# Nanobody variants against BolA

The target is the cell division protein BolA from Gammaproteobacteria: MQANELQQVLESKLTDCQVIVNGDDGRHFEVIAIGEVFATLSPVKKQQHVYSGLNELISSGAVHAVQIRTYTPEQWKDAEKLRVG

The starting binder is a 124-residue nanobody (VHH): QVQLQESGGGLVQAGGSLRLSCTTSGRTSSINQLSWFRQAPGEEREFVGAILVELGSIYYADSVKGRFTISRDNAKNTFYLQMNSLKTEDTAVYYCAALVTKMFSISAEAMSYWGQGTQVTVSS

The two are predicted to dock like this:
Amino acid sequence: MQANELQQVLESKLTDCQVIVNGDDGRHFEVIAIGEVFATLSPVKKQQHVYSGLNELISSGAVHAVQIRTYTPEQWKDAEKLRVG
Amino acid sequence: QVQLQESGGGLVQAGGSLRLSCTTSGRTSSINQLSWFRQAPGEEREFVGAILVELGSIYYADSVKGRFTISRDNAKNTFYLQMNSLKTEDTAVYYCAALVTKMFSISAEAMSYWGQGTQVTVSS
Repeated sequence: MQANELQQVLESKLTDCQVIVNGDDGRHFEVIAIGEVFATLSPVKKQQHVYSGLNELISSGAVHAVQIRTYTPEQWKDAEKLRVG
Repeated sequence: QVQLQESGGGLVQAGGSLRLSCTTSGRTSSINQLSWFRQAPGEEREFVGAILVELGSIYYADSVKGRFTISRDNAKNTFYLQMNSLKTEDTAVYYCAALVTKMFSISAEAMSYWGQGTQVTVSS
């Protein structure tokens, strides 16, 4: 599965977030979810929110590994500046 | 620093049930994911299912979905695989595995610690 395909699927399912997906091997992905929703969620619930969009892809084996990072839009402004390389 | 011990394997007729147990010890607070894998002779280890320990989310491979159930007893540091409606193609050595990295993975290569395995044989 390509990273841009996963990004489109996740954006369609997580309509309250901007989603950025990195993954050069089509199996192991970094998922960045950006949304105001994360301002009020516990760390566990932030992760659960993003995983809710991945269930079928994990069970079918289309996604082999995923790391999830969540940000509010304000947090993303700062984190984006630190992502060099 | 994490030890895993499987038990509960054996011989069972097709259509039958077995429950596998995995007891965890050592630095168990470091575990992010507990998983079951299986390996038939001459094949690679295959993902069966996993639980994300903190989140409680459970995932199954399509081949076992609806027939196998994962559960935990935190007080006993034990992780279970209930296998129902067993088929001859479920015959394999079943492994418990732990991932301590903050990620989710169904890849055997990503797992940090492994148990010794327990044999499950399903006869027709």

Numbering runs sequentially along each chain and follows no antibody scheme. However plausible they look, all structures and binding effects here are computed, not measured.

## The site

The binder's CDR2 lies against a helical surface of the target that includes Val44, Gln47, Gln48, Tyr51, Asn55 and Ile58. CDR3 runs alongside target residues His64 to Gln67, where binder Phe104 and Ile106 form backbone hydrogen bonds with Val66 and His64, respectively. Each trial alters the reference, meaning the best design so far, and is compared with it.

## CDR3 along the target strand

In this model, p.Ser105Gly appears to leave the binder worse at binding BolA. Binder Ser105 hydrogen-bonds to the backbone of target His64 and rests on Ala65, whereas the glycine variant cannot be placed reliably. Losing the hydroxyl and loosening the loop may both contribute.

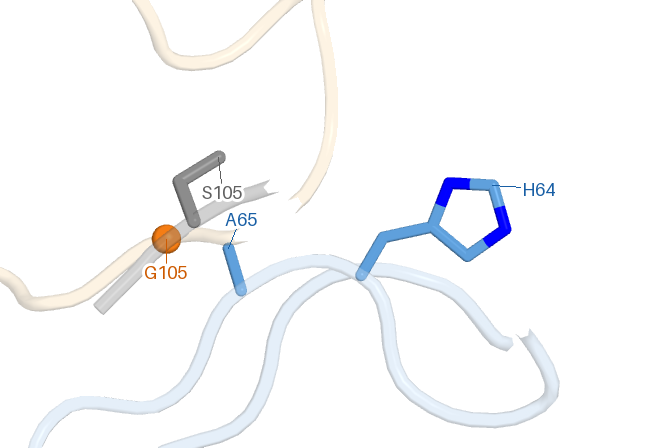
The change p.Ser105Gly, with the old side chain in gray, the new residue in orange and target His64 and Ala65 in blue. Throughout, dashed lines are the polar contacts of just the one model drawn; only those that persist from model to model count as bonds in the text.

Owing to p.Ser105Glu, the complex is predicted to weaken. Again no dependable pose emerges, and a long, charged side chain may fit poorly where serine meets target His64 and Ala65.

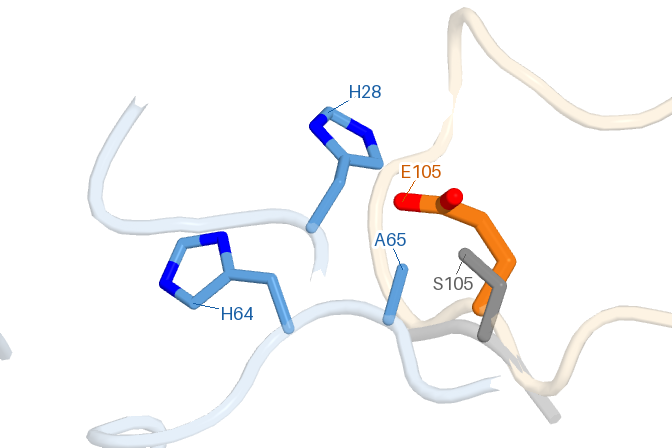
The change p.Ser105Glu beside target His28, His64 and Ala65.

Applied to this binder, p.Lys102Gly is predicted to be detrimental to binding. Binder Lys102 only grazes target Gln67, yet the variant's position is uncertain. So slight a contact explains little, though glycine could make CDR3 too flexible.

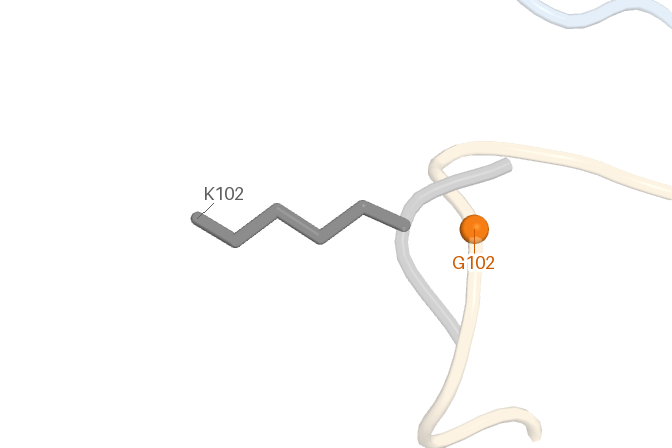
The change p.Lys102Gly, with no target residue near enough to draw.

Together, p.Leu55Thr and p.Ser105Leu appear to make a poorer binder in the model. Binder Leu55 normally lies against target Gln47, Gln48 and Tyr51, and Ser105 bonds to the His64 backbone. The variant has no trustworthy pose, and neither change can be blamed alone.

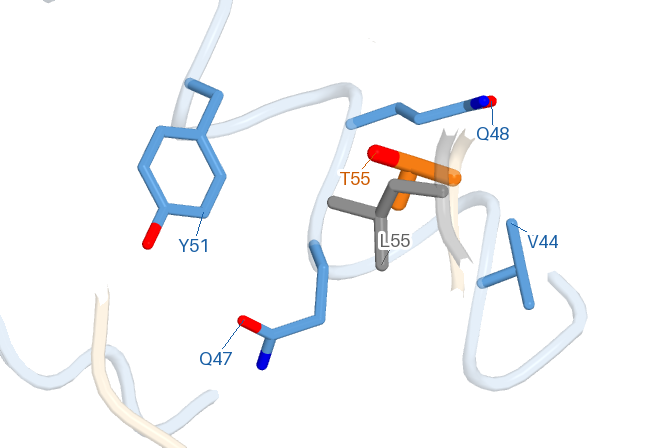
The change p.Leu55Thr, laid onto the reference pose, with target Val44, Gln47, Gln48 and Tyr51.

## CDR3 near target His28

With p.Ala110Asp, the modelled complex strengthens greatly, and this variant becomes the reference. Binder Ala110 has no lasting contact, while aspartate hydrogen-bonds to target His28 and sits against it. A short carboxylate is a natural partner for a histidine NH and probably adds an anchor.

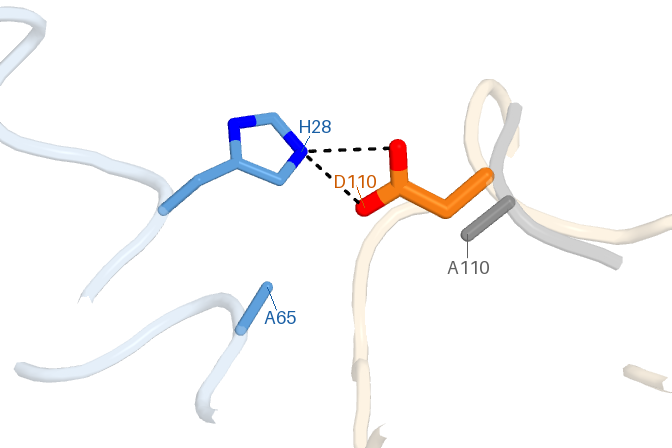
The change p.Ala110Asp beside target His28 and Ala65.

The change p.Asp110Asn is predicted to harm binding, so Asp110 stays. Asparagine keeps the hydrogen bond to target His28 but loses the packing. As the two side chains are similar in size, the negative charge may matter.

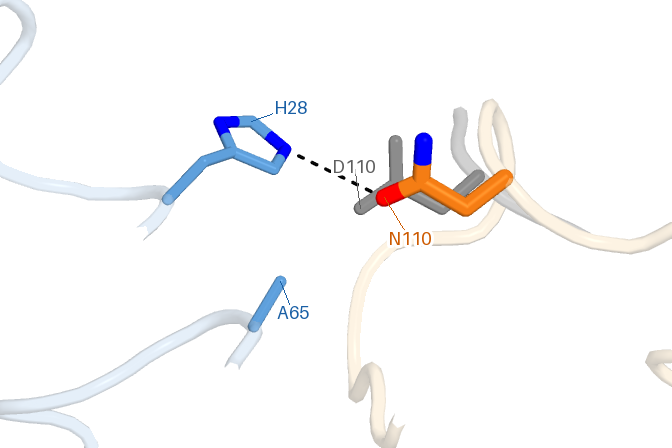
The change p.Asp110Asn beside target His28 and Ala65.

## The surface around target Tyr51

In this model, p.Leu52Tyr leaves the binder worse at binding. Both side chains lie against target Tyr51. Elsewhere, binder Leu55 trades packing on target Gln48 for Val44, and binder Ile106 picks up target Gly61, suggesting that the larger ring shifts the fit.

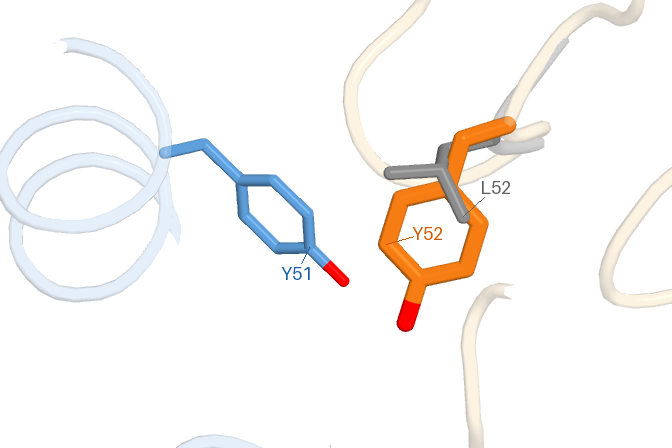
The change p.Leu52Tyr beside target Tyr51.

Owing to p.Phe104Met, the predicted complex strengthens, and Met104 enters the reference. Methionine retains the contacts with target Tyr51 and Ile58 and the backbone bond to Val66, but gives up packing against Val66. A flexible hydrophobic chain is reasonable here, although the contacts do not explain the gain.

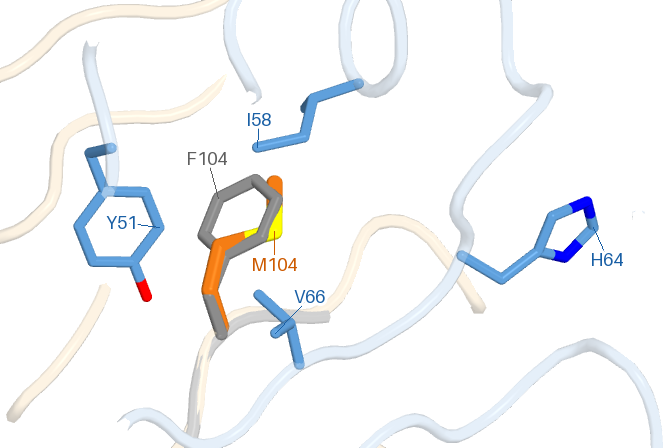
The change p.Phe104Met among target Tyr51, Ile58, His64 and Val66.

The pair p.Leu52Asn and p.Glu109Asp is predicted to be highly detrimental to binding. Binder Leu52 covers target Tyr51 and binder Glu109 forms a salt bridge with target Arg27, while neither replacement holds a steady contact. Binder Ser107 also loses its hydrogen bond to target His64. This trial alone cannot separate the two changes.

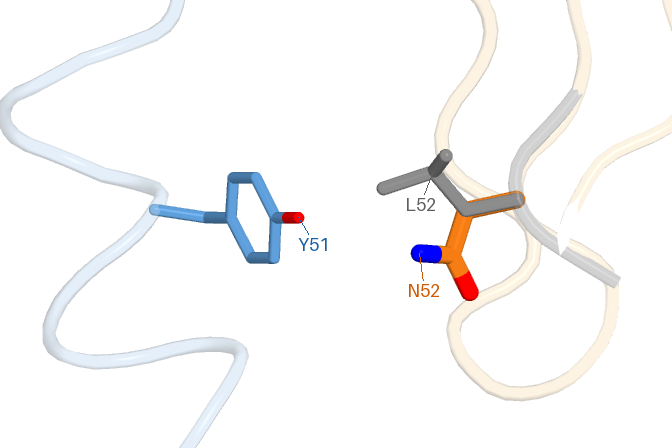
The change p.Leu52Asn beside target Tyr51.

## CDR3 at the target strand and adjoining loops

In the model, p.Lys102Arg with p.Ser105Asp leaves the binder far worse at binding. In the reference, the backbone of binder Lys102 bonds to target Gln67, and Ser105 meets target His64 and Ala65. The variant finds no convincing pose. That echoes the earlier replacements of Ser105, but the arginine may share responsibility.

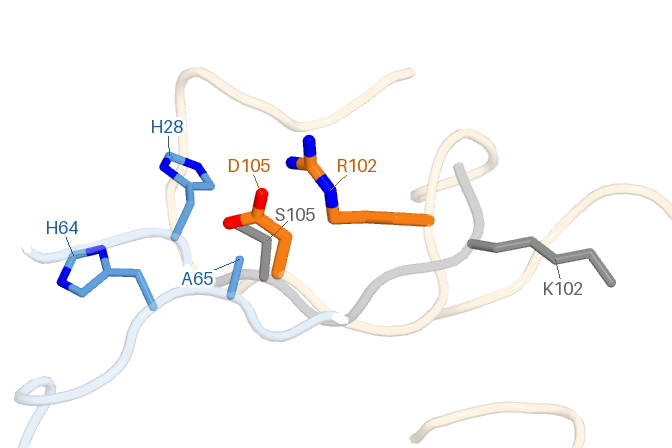
The changes p.Ser105Asp and p.Lys102Arg with target His28, His64 and Ala65.

Through p.Ser107Tyr, the complex is expected to strengthen, and the change is carried forward. Serine offers just a hydrogen bond to target His64. Tyrosine also bonds there and spreads its ring over Arg27, His28, His64 and Ala65. This broader contact apparently outweighs three lost hydrogen bonds, from binder Leu55, Lys102 and Ser105 to target Gln48, Gln67 and His64, respectively.

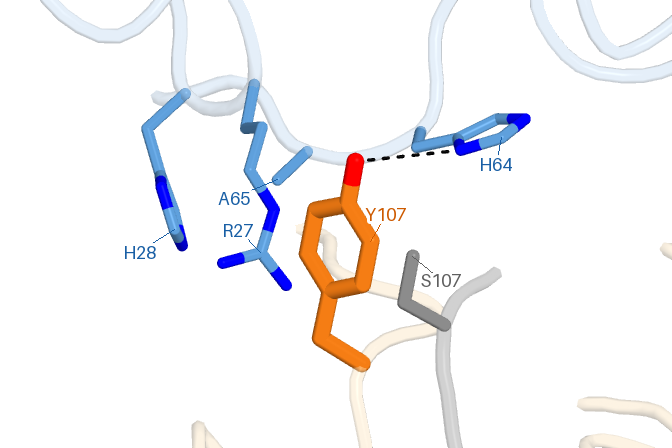
The change p.Ser107Tyr among target Arg27, His28, His64 and Ala65.

Applied alone, p.Glu109Asp is predicted to be roughly neutral for binding, and the reference keeps Glu109. The salt bridge to target Arg27 dwindles to a glancing contact with the shorter acid, so it seems dispensable here. This points to p.Leu52Asn as the likelier cause of the earlier pair's large loss, although the reference has since gained Tyr107.

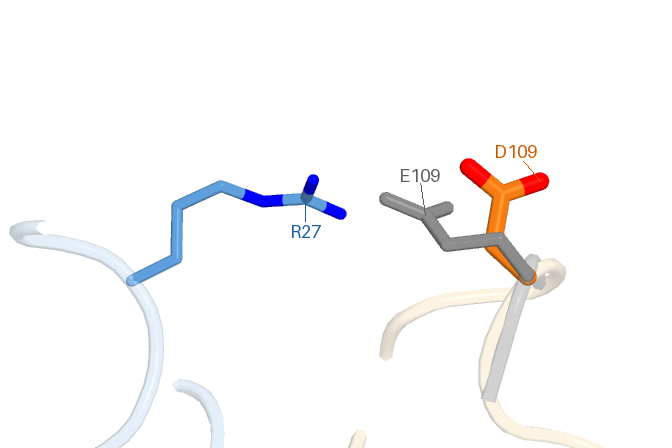
The change p.Glu109Asp beside target Arg27.

## From target Tyr51 across the strand to His28

In this model, p.Met104Phe with p.Ala108Val appears to improve binding, and both enter the reference. Binder Met104 by now lies against only target Ile58 and Val66. Phenylalanine reaches Tyr51 and His64 as well, keeping the backbone bond to Val66. Neither residue at binder position 108 makes a steady contact. Since methionine was preferred earlier, the gain could reflect the new setting around Tyr107, an effect of valine on loop shape, or both.

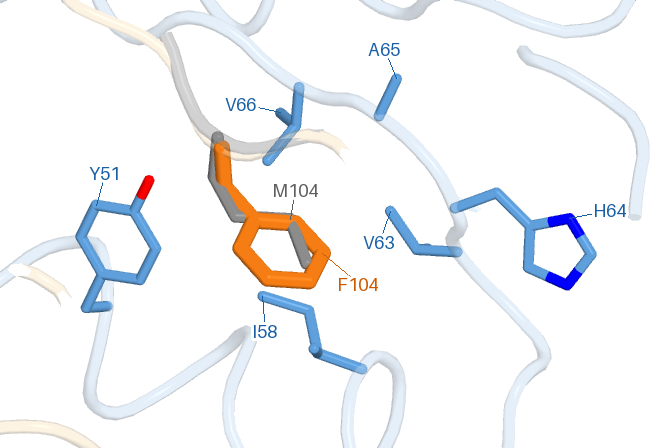
The change p.Met104Phe among target Tyr51, Ile58, Val63, His64, Ala65 and Val66.

Owing to p.Leu52Trp, the computed complex weakens. Tryptophan keeps leucine's contact with target Tyr51 and adds Ile68, while binder Ser57 and Tyr59 gain hydrogen bonds to Tyr51. However, Tyr59 loses its bond to target Asn55, and binder Phe104 stops packing against Tyr51 and Val66. The bulky ring seems to gain contacts at the expense of more useful ones.

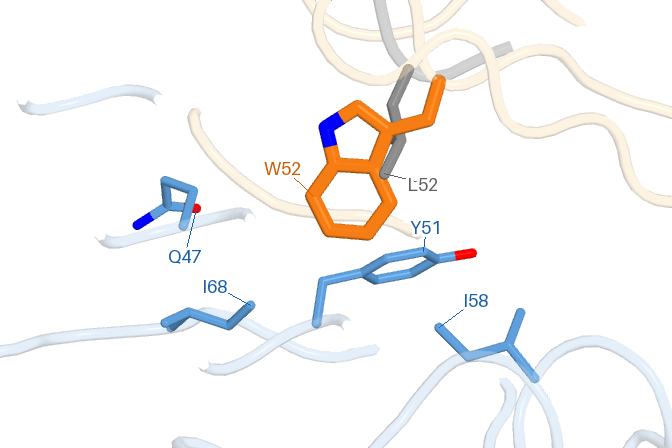
The change p.Leu52Trp among target Gln47, Tyr51, Ile58 and Ile68.

Combining p.Phe104Glu and p.Ser105Tyr is predicted to be very damaging to binding. Binder Phe104 fills a largely hydrophobic patch and Ser105 rests on target Ala65, whereas the variant cannot be positioned with confidence. Burying a charge and crowding the strand are both plausible causes.

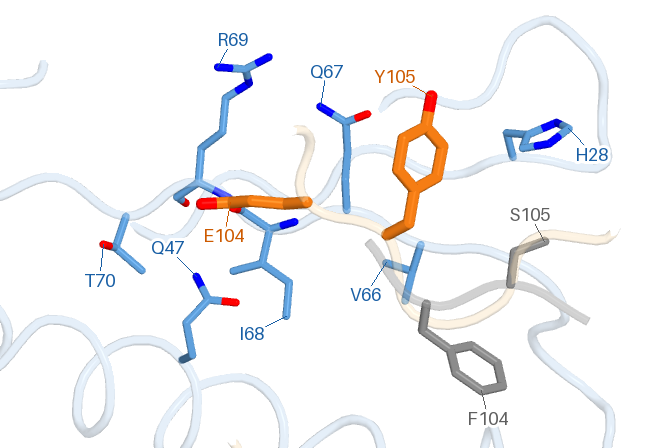
The changes p.Phe104Glu and p.Ser105Tyr, laid onto the reference pose, with target His28, Gln47 and Val66 to Thr70.

In this model, p.Asp110Glu leaves the binder far worse at binding. Glutamate preserves the charge and the hydrogen bond to target His28 but loses aspartate's packing against it. The extra methylene may spoil the spacing, though the contacts hardly account for so large a drop.

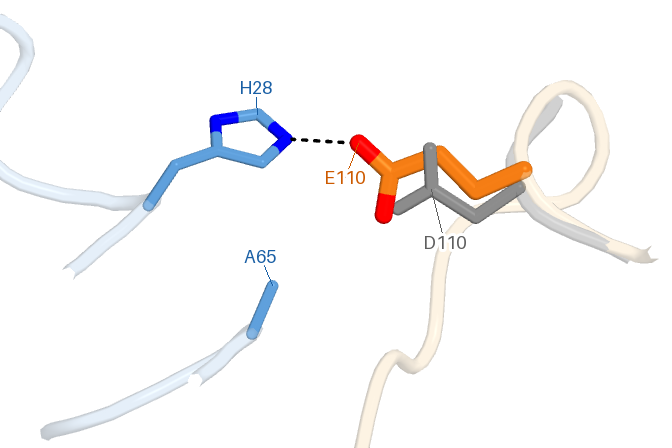
The change p.Asp110Glu beside target His28 and Ala65.

## The whole interface

The best design carries p.Ser107Tyr, p.Ala108Val and p.Ala110Asp, with position 104 back at phenylalanine. Its interface is modelled with confidence, and it is predicted to bind far better than the start.

Its sequence is: QVQLQESGGGLVQAGGSLRLSCTTSGRTSSINQLSWFRQAPGEEREFVGAILVELGSIYYADSVKGRFTISRDNAKNTFYLQMNSLKTEDTAVYYCAALVTKMFSIYVEDMSYWGQGTQVTVSS

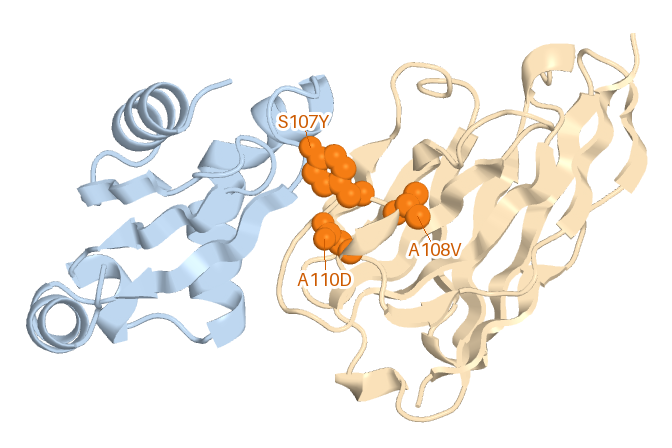
The final complex, with the target in pale blue, the binder in pale orange and side chains that differ from the start as orange spheres.

The predictions favor a binder whose CDR3 backbone pairs with target His64 and Val66 through positions 106 and 104. Around that pairing, they favor hydrophobic phenylalanine or methionine at 104, depending on its neighbors, a small serine at 105, a broad tyrosine at 107, and aspartate at 110 facing target His28. In CDR2, a medium-sized leucine at 52 suits target Tyr51, with binder Leu55 covering the helix nearby. Either acid serves at binder position 109, and the separate contribution of Val108 is unknown.

The predictions disfavor glycine at binder positions 102 and 105, large aromatics and probably asparagine at 52, and a neutral amide or longer acid at 110. Glutamate at 105 is also unfavorable. Other acidic or bulky residues there, and a charge at 104, look risky, though that evidence comes only from paired changes.